Q: How does an antibody grip a surface where aspartates and glutamates, which are costly to pull away from water, lie among nonpolar and aromatic side chains? The target is lipoyl synthase from an unclassified Actinomycetota bacterium, and the binder is an Fv.

Target sequence: MVKTGFMVGLGETADEVDALLDRLAEVGVDVVTIGQYLRPSSRHLPVVEYVPPQVFAGYASYGEELGLVVVSGPFVRSSFEAEAAYRQALRRKGWGACS

Starting Fv: VH: DVQLQESGPSLVKPSQTLSLTCSVTGDSITSDYWSWIRKFPGNRLEYMGYVSYSGRTYYNPSLKSRISITRDTSKNQYYLDLNSVTTEDTATYYCANLKKGYWGQGTLVTVSA VL: DIVLTQSPATLSVTPGNSVSLSCRASQSVANSLHWYQQKSHESPRLLIKAASTLMSGIPSRFSGSGSGTDFTLSINSVETEDFGMYFCQQGKYRQKTFGGGTKLEIK

A model of the two together, with the target as the first chain:
């Protein structure tokens, strides 16, 4: 099981996100999380935009067509959404419910 | 030097399938996004869809039930099929690489009985 | 769908004068707004990429500005070869959309 994550709202285009998802699927990633970049302090990159929820849903649909398990949304962070994604990835890849 | 060239019939009857070919030279169709765009009488441009470097497609929702974009990487060609055409599909059809700004010369397709 | 509204629909100008063409998006496209010129019987020609990046081979009298929803194409000292149609296009989303165009014509 290989997982990764990235943040959006830094000025990227949908084509750039789609290309990244294509690459992640090609290199064997199983689970991808996509969240909204929030500026930790004034010393970090500014938020270019707050990405609408329907755009996050579009990224999830795109990745699912590639065979990825995608958890995307404006409030997605690493820990608790990742567990649900783990369980879904196990079932999709035929690994079963290992606990 | 990248060149795109549309080919196919200039006249199609209503209810038939419009089929066009884009021949690409100077670049590989496995290296970028390759699009179809059409320009209606009155200068309205409509994005129809693309085939990506990996062979995945995107279709404009207004056309989704009628459009198919395919490719043949051995010929370095990609294709447009538009089913069940009506006179409202009369337009100049372009193949294009929008990222790099390359466009074919365009081909006028008239849909008429 | 992202609607791009170009204004004016037609702009008449005497060669040597400067003009500005407007493109407004129905929602933010960040800087993913591109400008094309299309003359009669020719294919669209990409002038400006990503709001303000002048393409190689395009004269420096062309410039672009704006971000988000409001964008401008400026032509300083219009020349006779500049007359034709100008379109904006957004590339922010998978569904690319084009503006309705501005016709630049001789006054």
């Amino acid at each position: 099981m290989v997982k990764t994550g990235f943040m959006v709202g830094l000025g990227e285009t949908a084509d750039e996100v789609d290309a990244l998802l294509d690459r992640l699927a090609e290199v064997g990633v199983d689970v991808v999380t996509i969240g909204q970049y929030l500026r930790p302090s004034s010393r970090h990159l500014p938020v270019v935009e707050y990405v609408p929820p329907q755009v996050f849903a579009g990224y999830a649909s795109y990745g699912e067509e590639l065979g990825l398990v995608v958890v995307s949304g404006p409030f997605v962070r690493s820990s608790f959404e990742a567990e649900a994604a783990y369980r879904q990835a196990l079932r999709r890849k035929g690994w079963g419910a290992c606990s | 030097d990248v060149q795109l060239q549309e080919s196919g019939p200039s006249l199609v009857k209503p209810s038939q399938t419009l089929s066009l070919t884009c021949s690409v030279t100077g670049d590989s169709i496995t290296s970028d996004y390759w699009s179809w765009i059409r320009k209606f009488p009155g200068n309205r441009l409509e994005y129809m869809g693309y085939v990506s470097y990996s062979g995945r497609t995107y279709y404009n929702p207004s056309l989704k039930s009628r459009i198919s974009i395919t490719r043949d990487t051995s010929k370095n060609q990609y294709y447009l099929d538009l089913n069940s055409v009506t006179t409202e599909d009369t337009a100049t059809y372009y193949c294009a690489n929008l990222k790099k700004g390359y466009w074919g010369q365009g081909t006028l397709v008239t849909v008429s009985a | 769908d992202i609607v791009l509204t170009q204004s004016p629909a037609t702009l008449s100008v005497t060669p040597g004068n400067s003009v500005s063409l407007s493109c407004r998006a129905s929602q933010s496209v960040a800087n993913s707004l591109h400008w094309y010129q299309q003359k009669s019987h020719e294919s669209p020609r990409l002038l400006i990429k990503a709001a303000s990046t002048l393409m190689s081979g395009i004269p420096s009298r062309f410039s672009g500005s704006g971000s988000g929803t409001d964008f401008t194409l400026s032509i300083n000292s219009v020349e006779t070869e500049d007359f034709g149609m100008y379109f904006c296009q957004q590339g922010k989303y998978r569904q690319k959309t084009f503006g309705g165009g501005t016709k630049l014509e001789i006054k």

A: The site combines helices and loops, so both side chains and exposed backbone are potential partners. All structures and binding effects here are computed, not measured. Numbering runs sequentially along each chain; binder residues carry VH or VL, and unprefixed residues belong to the target.

Q: With the starting Fv as the running best, what does VH Tyr53Glu do in CDR-H2?

A: Predicted binding is essentially unchanged, so it is not kept. The tyrosine lies against Ala19 and Asp22 and hydrogen-bonds to the Ala19 backbone. Glutamate gives that up and puts a negative charge near Asp22, which suggests the ring contributes little overall.

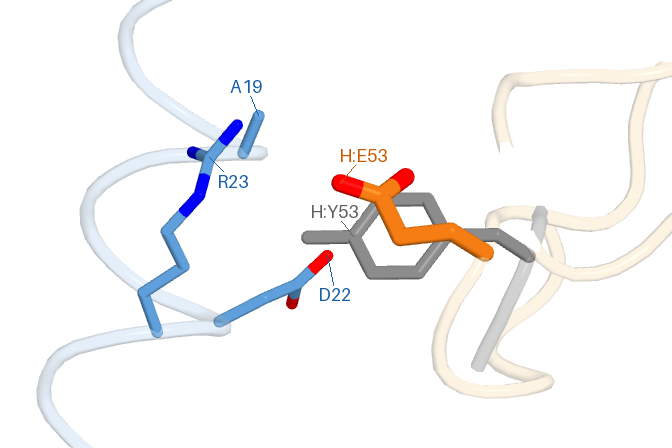
VH Tyr53Glu near Ala19, Asp22 and Arg23, with the old side chain gray, the new one orange and target residues blue, as in every close-up. Dashes in these pictures mark polar contacts in a single prediction; the text goes by what most predictions agree on, which may be fewer bonds.

Q: What about VH Arg56Phe, in the same loop?

A: It is expected to reduce affinity sharply and is dropped. Arginine forms a salt bridge with Glu65, hydrogen-bonds to Tyr62 and rests against Tyr62 and Leu66. The variant has no reliable docked arrangement, plausibly because phenylalanine can pack but cannot replace the polar bonds.

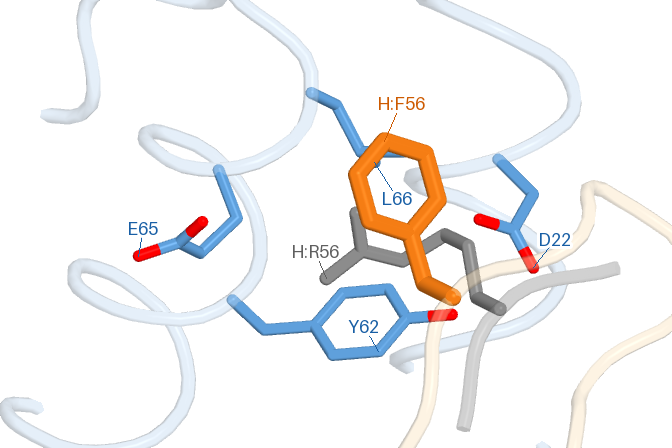
VH Arg56Phe with Asp22, Tyr62, Glu65 and Leu66.

Q: And VL Gly91Val, in CDR-L3?

A: The predicted effect is neutral, and glycine stays. Either residue only grazes Thr13, so the added bulk finds no new partner.

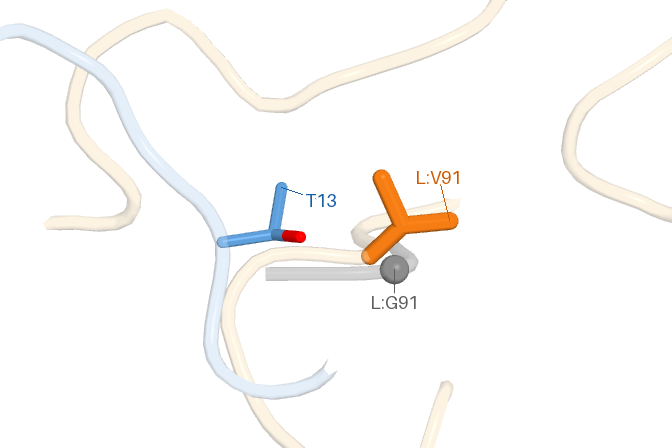
VL Gly91Val beside Thr13.

Q: How does VL Lys92Pro fare?

A: Predicted binding is much weaker, with no dependable pose, so lysine remains. It pairs with Glu49, hydrogen-bonds to the Glu12 backbone and makes a backbone-to-backbone hydrogen bond with Ala14. Proline lacks both the charge and a backbone NH, and probably dismantles this network.

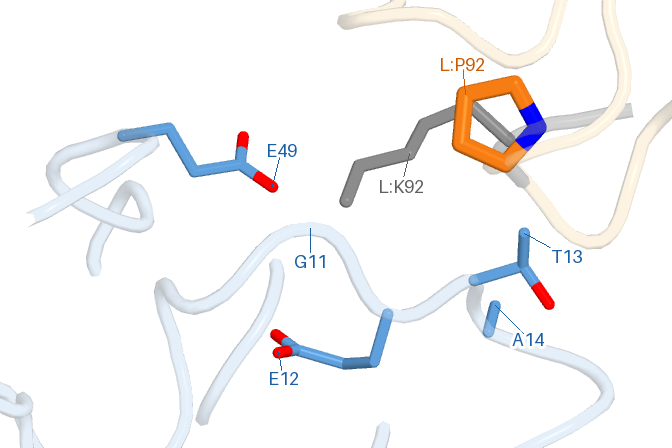
VL Lys92Pro overlaid on the earlier pose, with Gly11, Glu12, Thr13, Ala14 and Glu49.

Q: What if VH Tyr33Ile, in CDR-H1, comes with VL Lys92Gly?

A: The pair scores far below the running best and is discarded. Isoleucine cannot make the tyrosine's hydrogen bond to the Asp15 backbone, and glycine removes the amine that reaches Glu49. No trustworthy pose emerges, and the two effects cannot be separated.

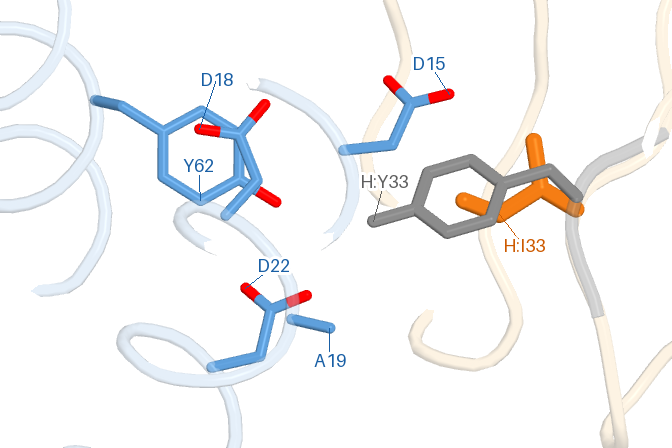
VH Tyr33Ile overlaid on the earlier pose, with Asp15, Asp18, Ala19, Asp22 and Tyr62.

Q: What happens with VL Arg94Trp, in CDR-L3?

A: It is expected to enhance affinity and becomes the running best. Arginine offers a salt bridge to Asp18. Tryptophan hydrogen-bonds to that aspartate while covering Ala14, Asp18, Val55, Gly58 and Tyr59, so the gain likely comes from burying this helical patch without abandoning its acid.

Other contacts shift too. VH Arg56 trades its Glu65 salt bridge and Tyr62 hydrogen bond for a salt bridge with Asp18. VL Tyr93 gains a hydrogen bond to Glu49, and VH Tyr33 now leans on Asp15 instead of bonding to its backbone.

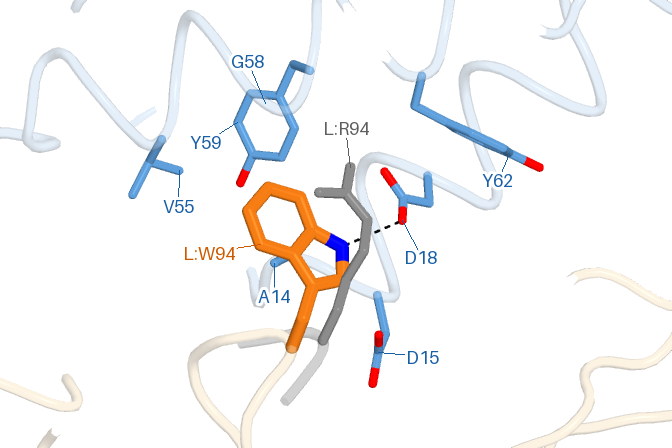
VL Arg94Trp among Ala14, Asp15, Asp18, Val55, Gly58, Tyr59 and Tyr62.

Q: On that background, what does VH Arg56Lys do?

A: The predicted effect is strongly negative, so arginine stays. It bridges to Asp18 and lies against Tyr62, whereas the lysine variant cannot be placed with confidence. Positive charge alone seems insufficient in this design; arginine's longer reach and flat guanidinium may matter here.

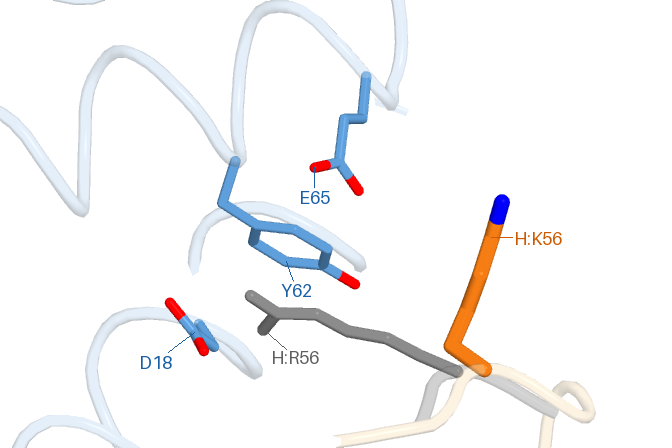
VH Arg56Lys overlaid on the earlier pose, with Asp18, Tyr62 and Glu65.

Q: How about VH Tyr50Leu in CDR-H2 together with VL Lys96Tyr in CDR-L3?

A: This variant is expected to be a far weaker binder and is set aside. VH Tyr50 only brushes Asp15 and Asp18, while VL Lys96 forms a salt bridge with Asp15. Losing that charge pair could hurt, but with two substitutions and no reliable pose, neither can be singled out.

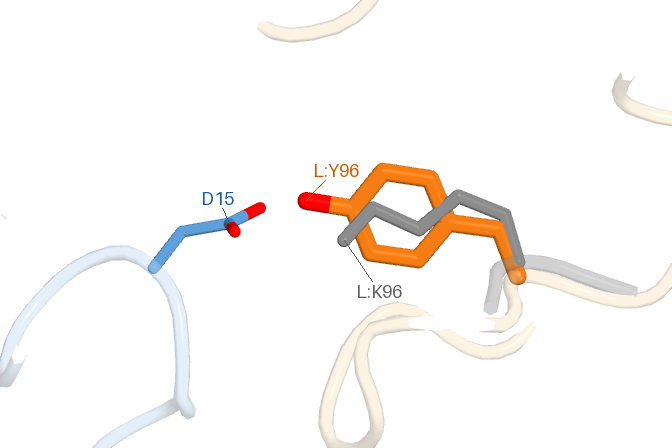
VL Lys96Tyr overlaid on the earlier pose, with Asp15.

Q: And VL Tyr93Lys?

A: It scores far below the running best and is not retained. Tyrosine hydrogen-bonds to Glu49 and packs against Val55; with lysine, the docking becomes uncertain. A charged group may be a poor neighbor for Val55, even with an acid nearby.

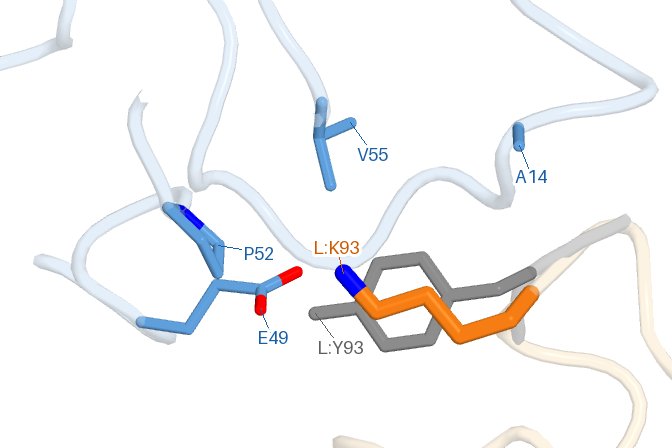
VL Tyr93Lys overlaid on the earlier pose, with Ala14, Glu49, Pro52 and Val55.

Q: What comes of VH Tyr53Pro?

A: Predicted binding is stronger, and proline is carried forward. The tyrosine here hydrogen-bonds to Asp22 and rests on it, while proline makes no lasting contact with the target. The contacts do not explain the gain, though proline might stiffen CDR-H2 in a useful shape.

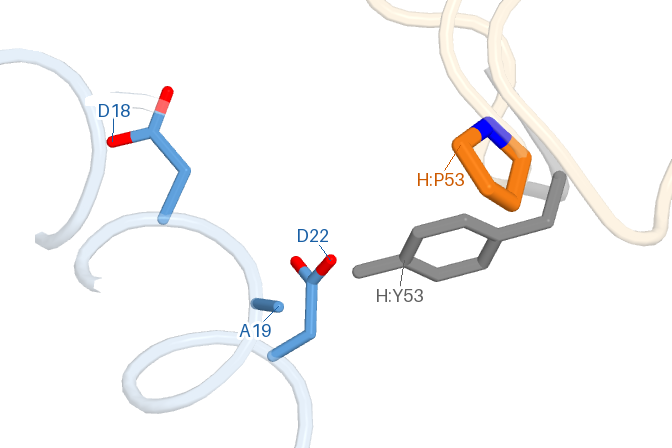
VH Tyr53Pro near Asp18, Ala19 and Asp22.

Q: What is the effect of VH Tyr50Phe?

A: It is expected to reduce affinity greatly, so tyrosine stays. Removing the hydroxyl takes away a faint touch on Asp18 and leaves one on Asp15, while VL Lys92 gains packing against Glu49. Such small changes do not account for the drop; the hydroxyl may help organize its polar surroundings.

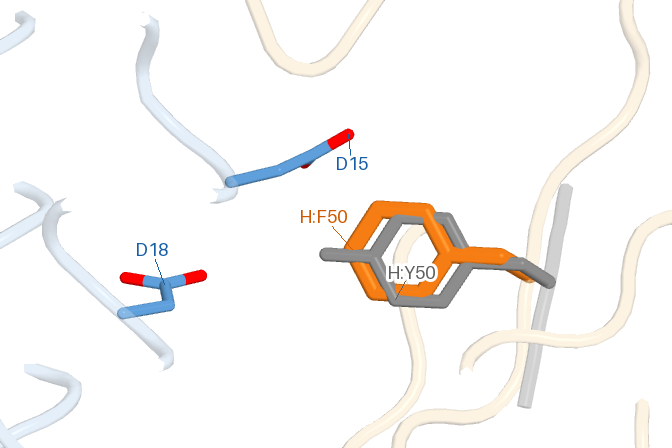
VH Tyr50Phe with Asp15 and Asp18.

Q: What about VH Ser54Ile, in CDR-H2, combined with VL Tyr93Glu?

A: Predicted binding is much weaker, and neither is kept. Isoleucine swaps serine's hydrogen bond to Tyr62 for packing on Leu66. Glutamate loses the tyrosine's contacts with Glu49 and Val55 and only skims Ala14. VL Ala30 gains contact with Gly11, but VH Arg56 loses its Asp18 salt bridge. Adding an acid to an acidic site is a plausible cause, though it is not isolated.

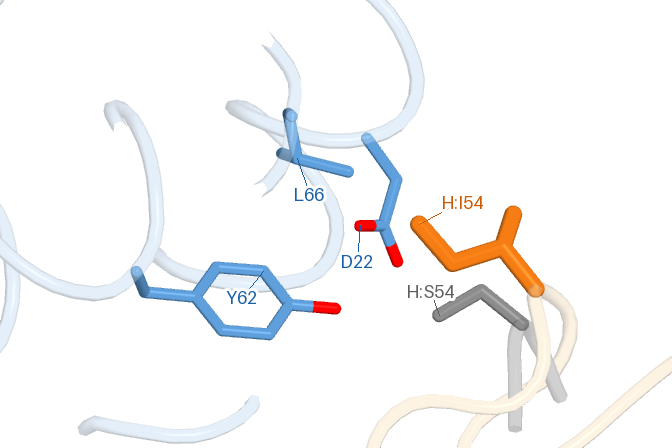
VH Ser54Ile with Asp22, Tyr62 and Leu66.

Q: How does VH Tyr33Gln compare?

A: It scores above the running best and takes its place. By this stage the tyrosine makes only glancing contact with Asp15, Asp18 and Ala19. Glutamine hydrogen-bonds to Asp15, so a flexible amide donor seems to serve this acid better than a loosely placed ring.

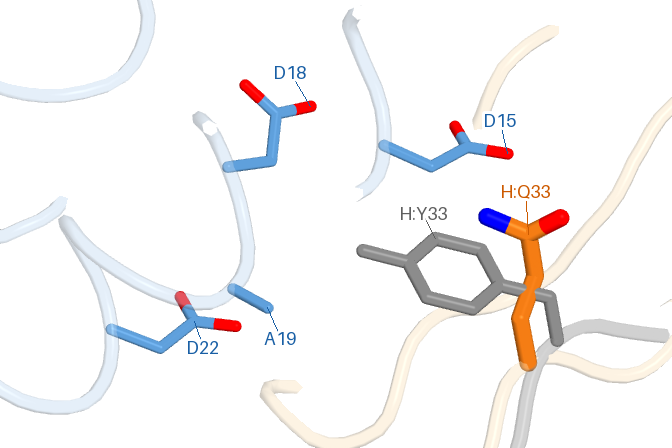
VH Tyr33Gln near Asp15, Asp18, Ala19 and Asp22.

Q: And VH Tyr50Lys?

A: The predicted effect is negative, so it is left out. Where tyrosine hardly reaches Asp15 and Asp18, lysine forms salt bridges with both. However, VH Gln33 loses its hydrogen bond to Asp15, VH Arg56 its bridge to Asp18, and VH Ser54 its bond to Tyr62. In return, VH Ser52 bonds to Tyr62, VH Gln33 packs on Asp15 and VH Arg56 on Glu65. Lysine appears to compete for acids that already have partners.

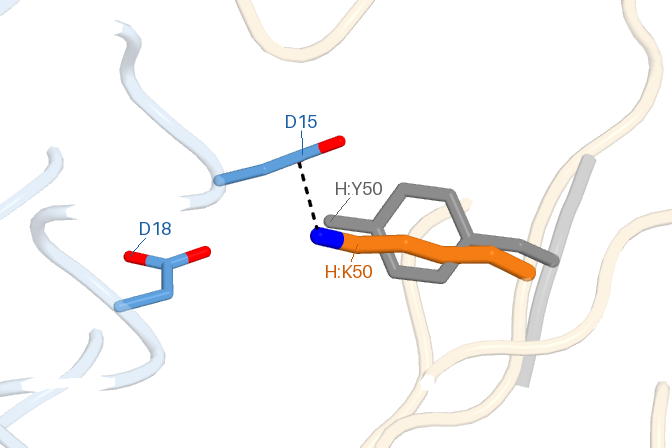
VH Tyr50Lys with Asp15 and Asp18.

Q: What does VL Lys96His do?

A: The variant is expected to be a weaker binder, and lysine is retained. Its salt bridge with Asp15 becomes a hydrogen bond, and VH Arg56 gives up its Asp18 bridge while gaining packing on Glu65. Shorter and mostly neutral, histidine probably compensates the aspartate less well.

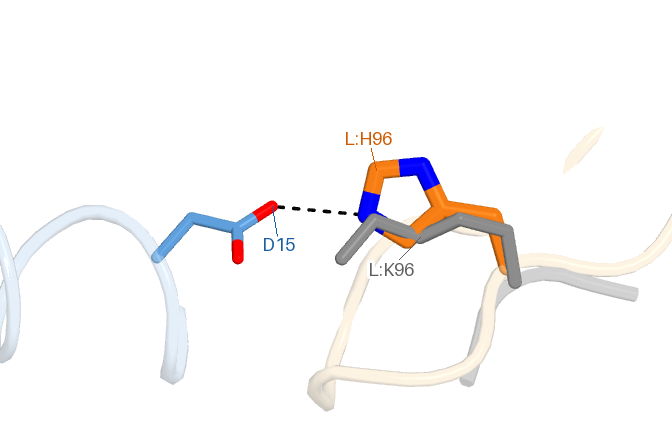
VL Lys96His beside Asp15.

Q: What happens when VH Ser54Lys is paired with VL Ser28Pro, in CDR-L1?

A: Together they are expected to enhance affinity, and both join the running best. Serine's hydrogen bond to Tyr62 gives way to lysine lying against Asp22, without a salt bridge. VL position 28 has no persistent target contact before or after. Extra positive charge near the acidic helix or a stiffer CDR-L1 could help, but the credit cannot be divided.

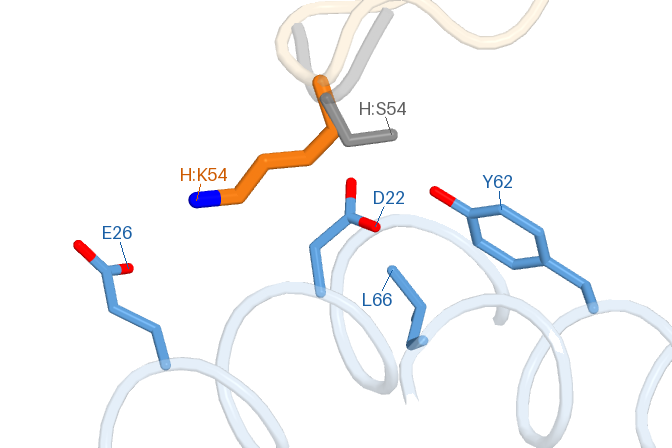
VH Ser54Lys with Asp22, Glu26, Tyr62 and Leu66.

Q: How does VH Arg56Lys fare in this design?

A: It scores about level with the running best, which keeps arginine. Lysine preserves the packing on Tyr62 but loses the Asp18 salt bridge. The same substitution was very costly earlier, so the changes since then apparently make the interface less dependent on arginine, though which one does so is unclear.

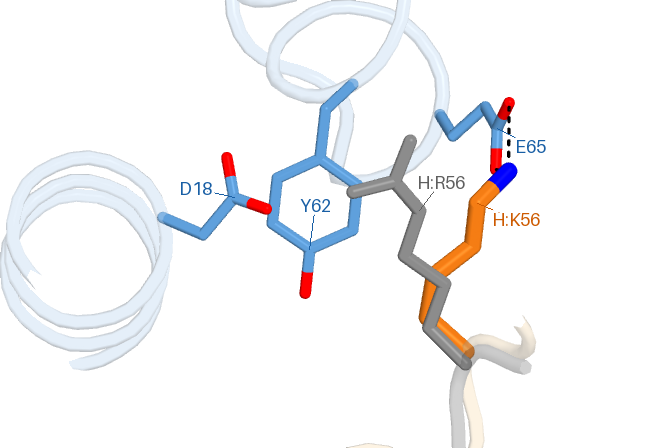
VH Arg56Lys with Asp18, Tyr62 and Glu65.

Q: And VL Tyr93Leu?

A: Predicted binding is about the same, and tyrosine stays. Leucine keeps the Val55 contact without the hydrogen bond to Glu49. Given the poor results of variants with lysine or glutamate here, nonpolar packing seems to be what matters, although the backgrounds differ.

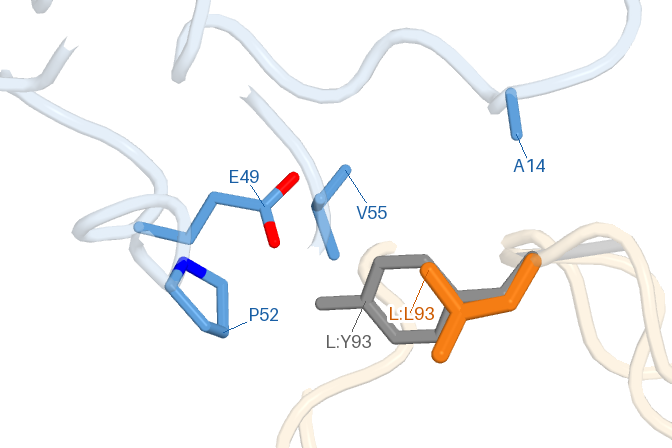
VL Tyr93Leu with Ala14, Glu49, Pro52 and Val55.

Q: Which design is best overall?

A: It carries VH Tyr33Gln, Tyr53Pro and Ser54Lys with VL Ser28Pro and Arg94Trp. Its predicted binding is far stronger than that of the starting Fv, and its interface is modelled with confidence.

Final Fv: VH: DVQLQESGPSLVKPSQTLSLTCSVTGDSITSDQWSWIRKFPGNRLEYMGYVSPKGRTYYNPSLKSRISITRDTSKNQYYLDLNSVTTEDTATYYCANLKKGYWGQGTLVTVSA VL: DIVLTQSPATLSVTPGNSVSLSCRASQPVANSLHWYQQKSHESPRLLIKAASTLMSGIPSRFSGSGSGTDFTLSINSVETEDFGMYFCQQGKYWQKTFGGGTKLEIK

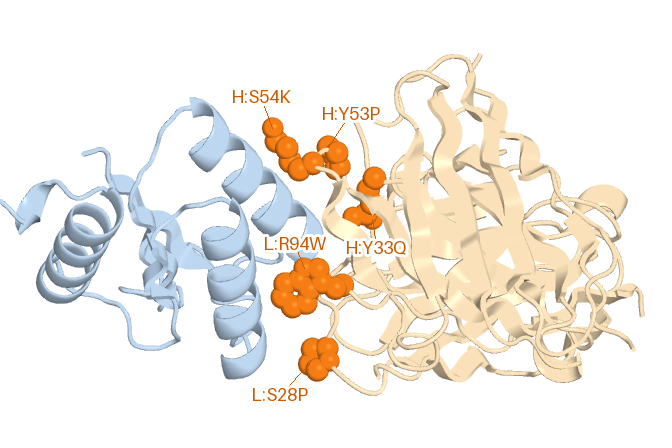
The final complex, with the target pale blue, the binder pale orange and side chains that differ from the start as orange spheres.

Q: What does this target want from a binder?

A: The predictions favor a CDR-L3 that combines charge pairing with packing: lysine at VL 92 for Glu49 and the nearby backbone, tyrosine or leucine at VL 93 against Val55, tryptophan at VL 94 over the helical patch beside Asp18, and lysine at VL 96 for Asp15.

In VH, they favor a glutamine donor at 33 for Asp15, tyrosine at 50, proline at 53 and a long cation at 56 against Tyr62, with arginine the safer choice. VH Lys54 is supported only alongside VL Pro28.

They argue against proline at VL 92, charge at VL 93, phenylalanine at VH 56, removing the hydroxyl at VH 50, and adding cations that displace the acids' existing partners.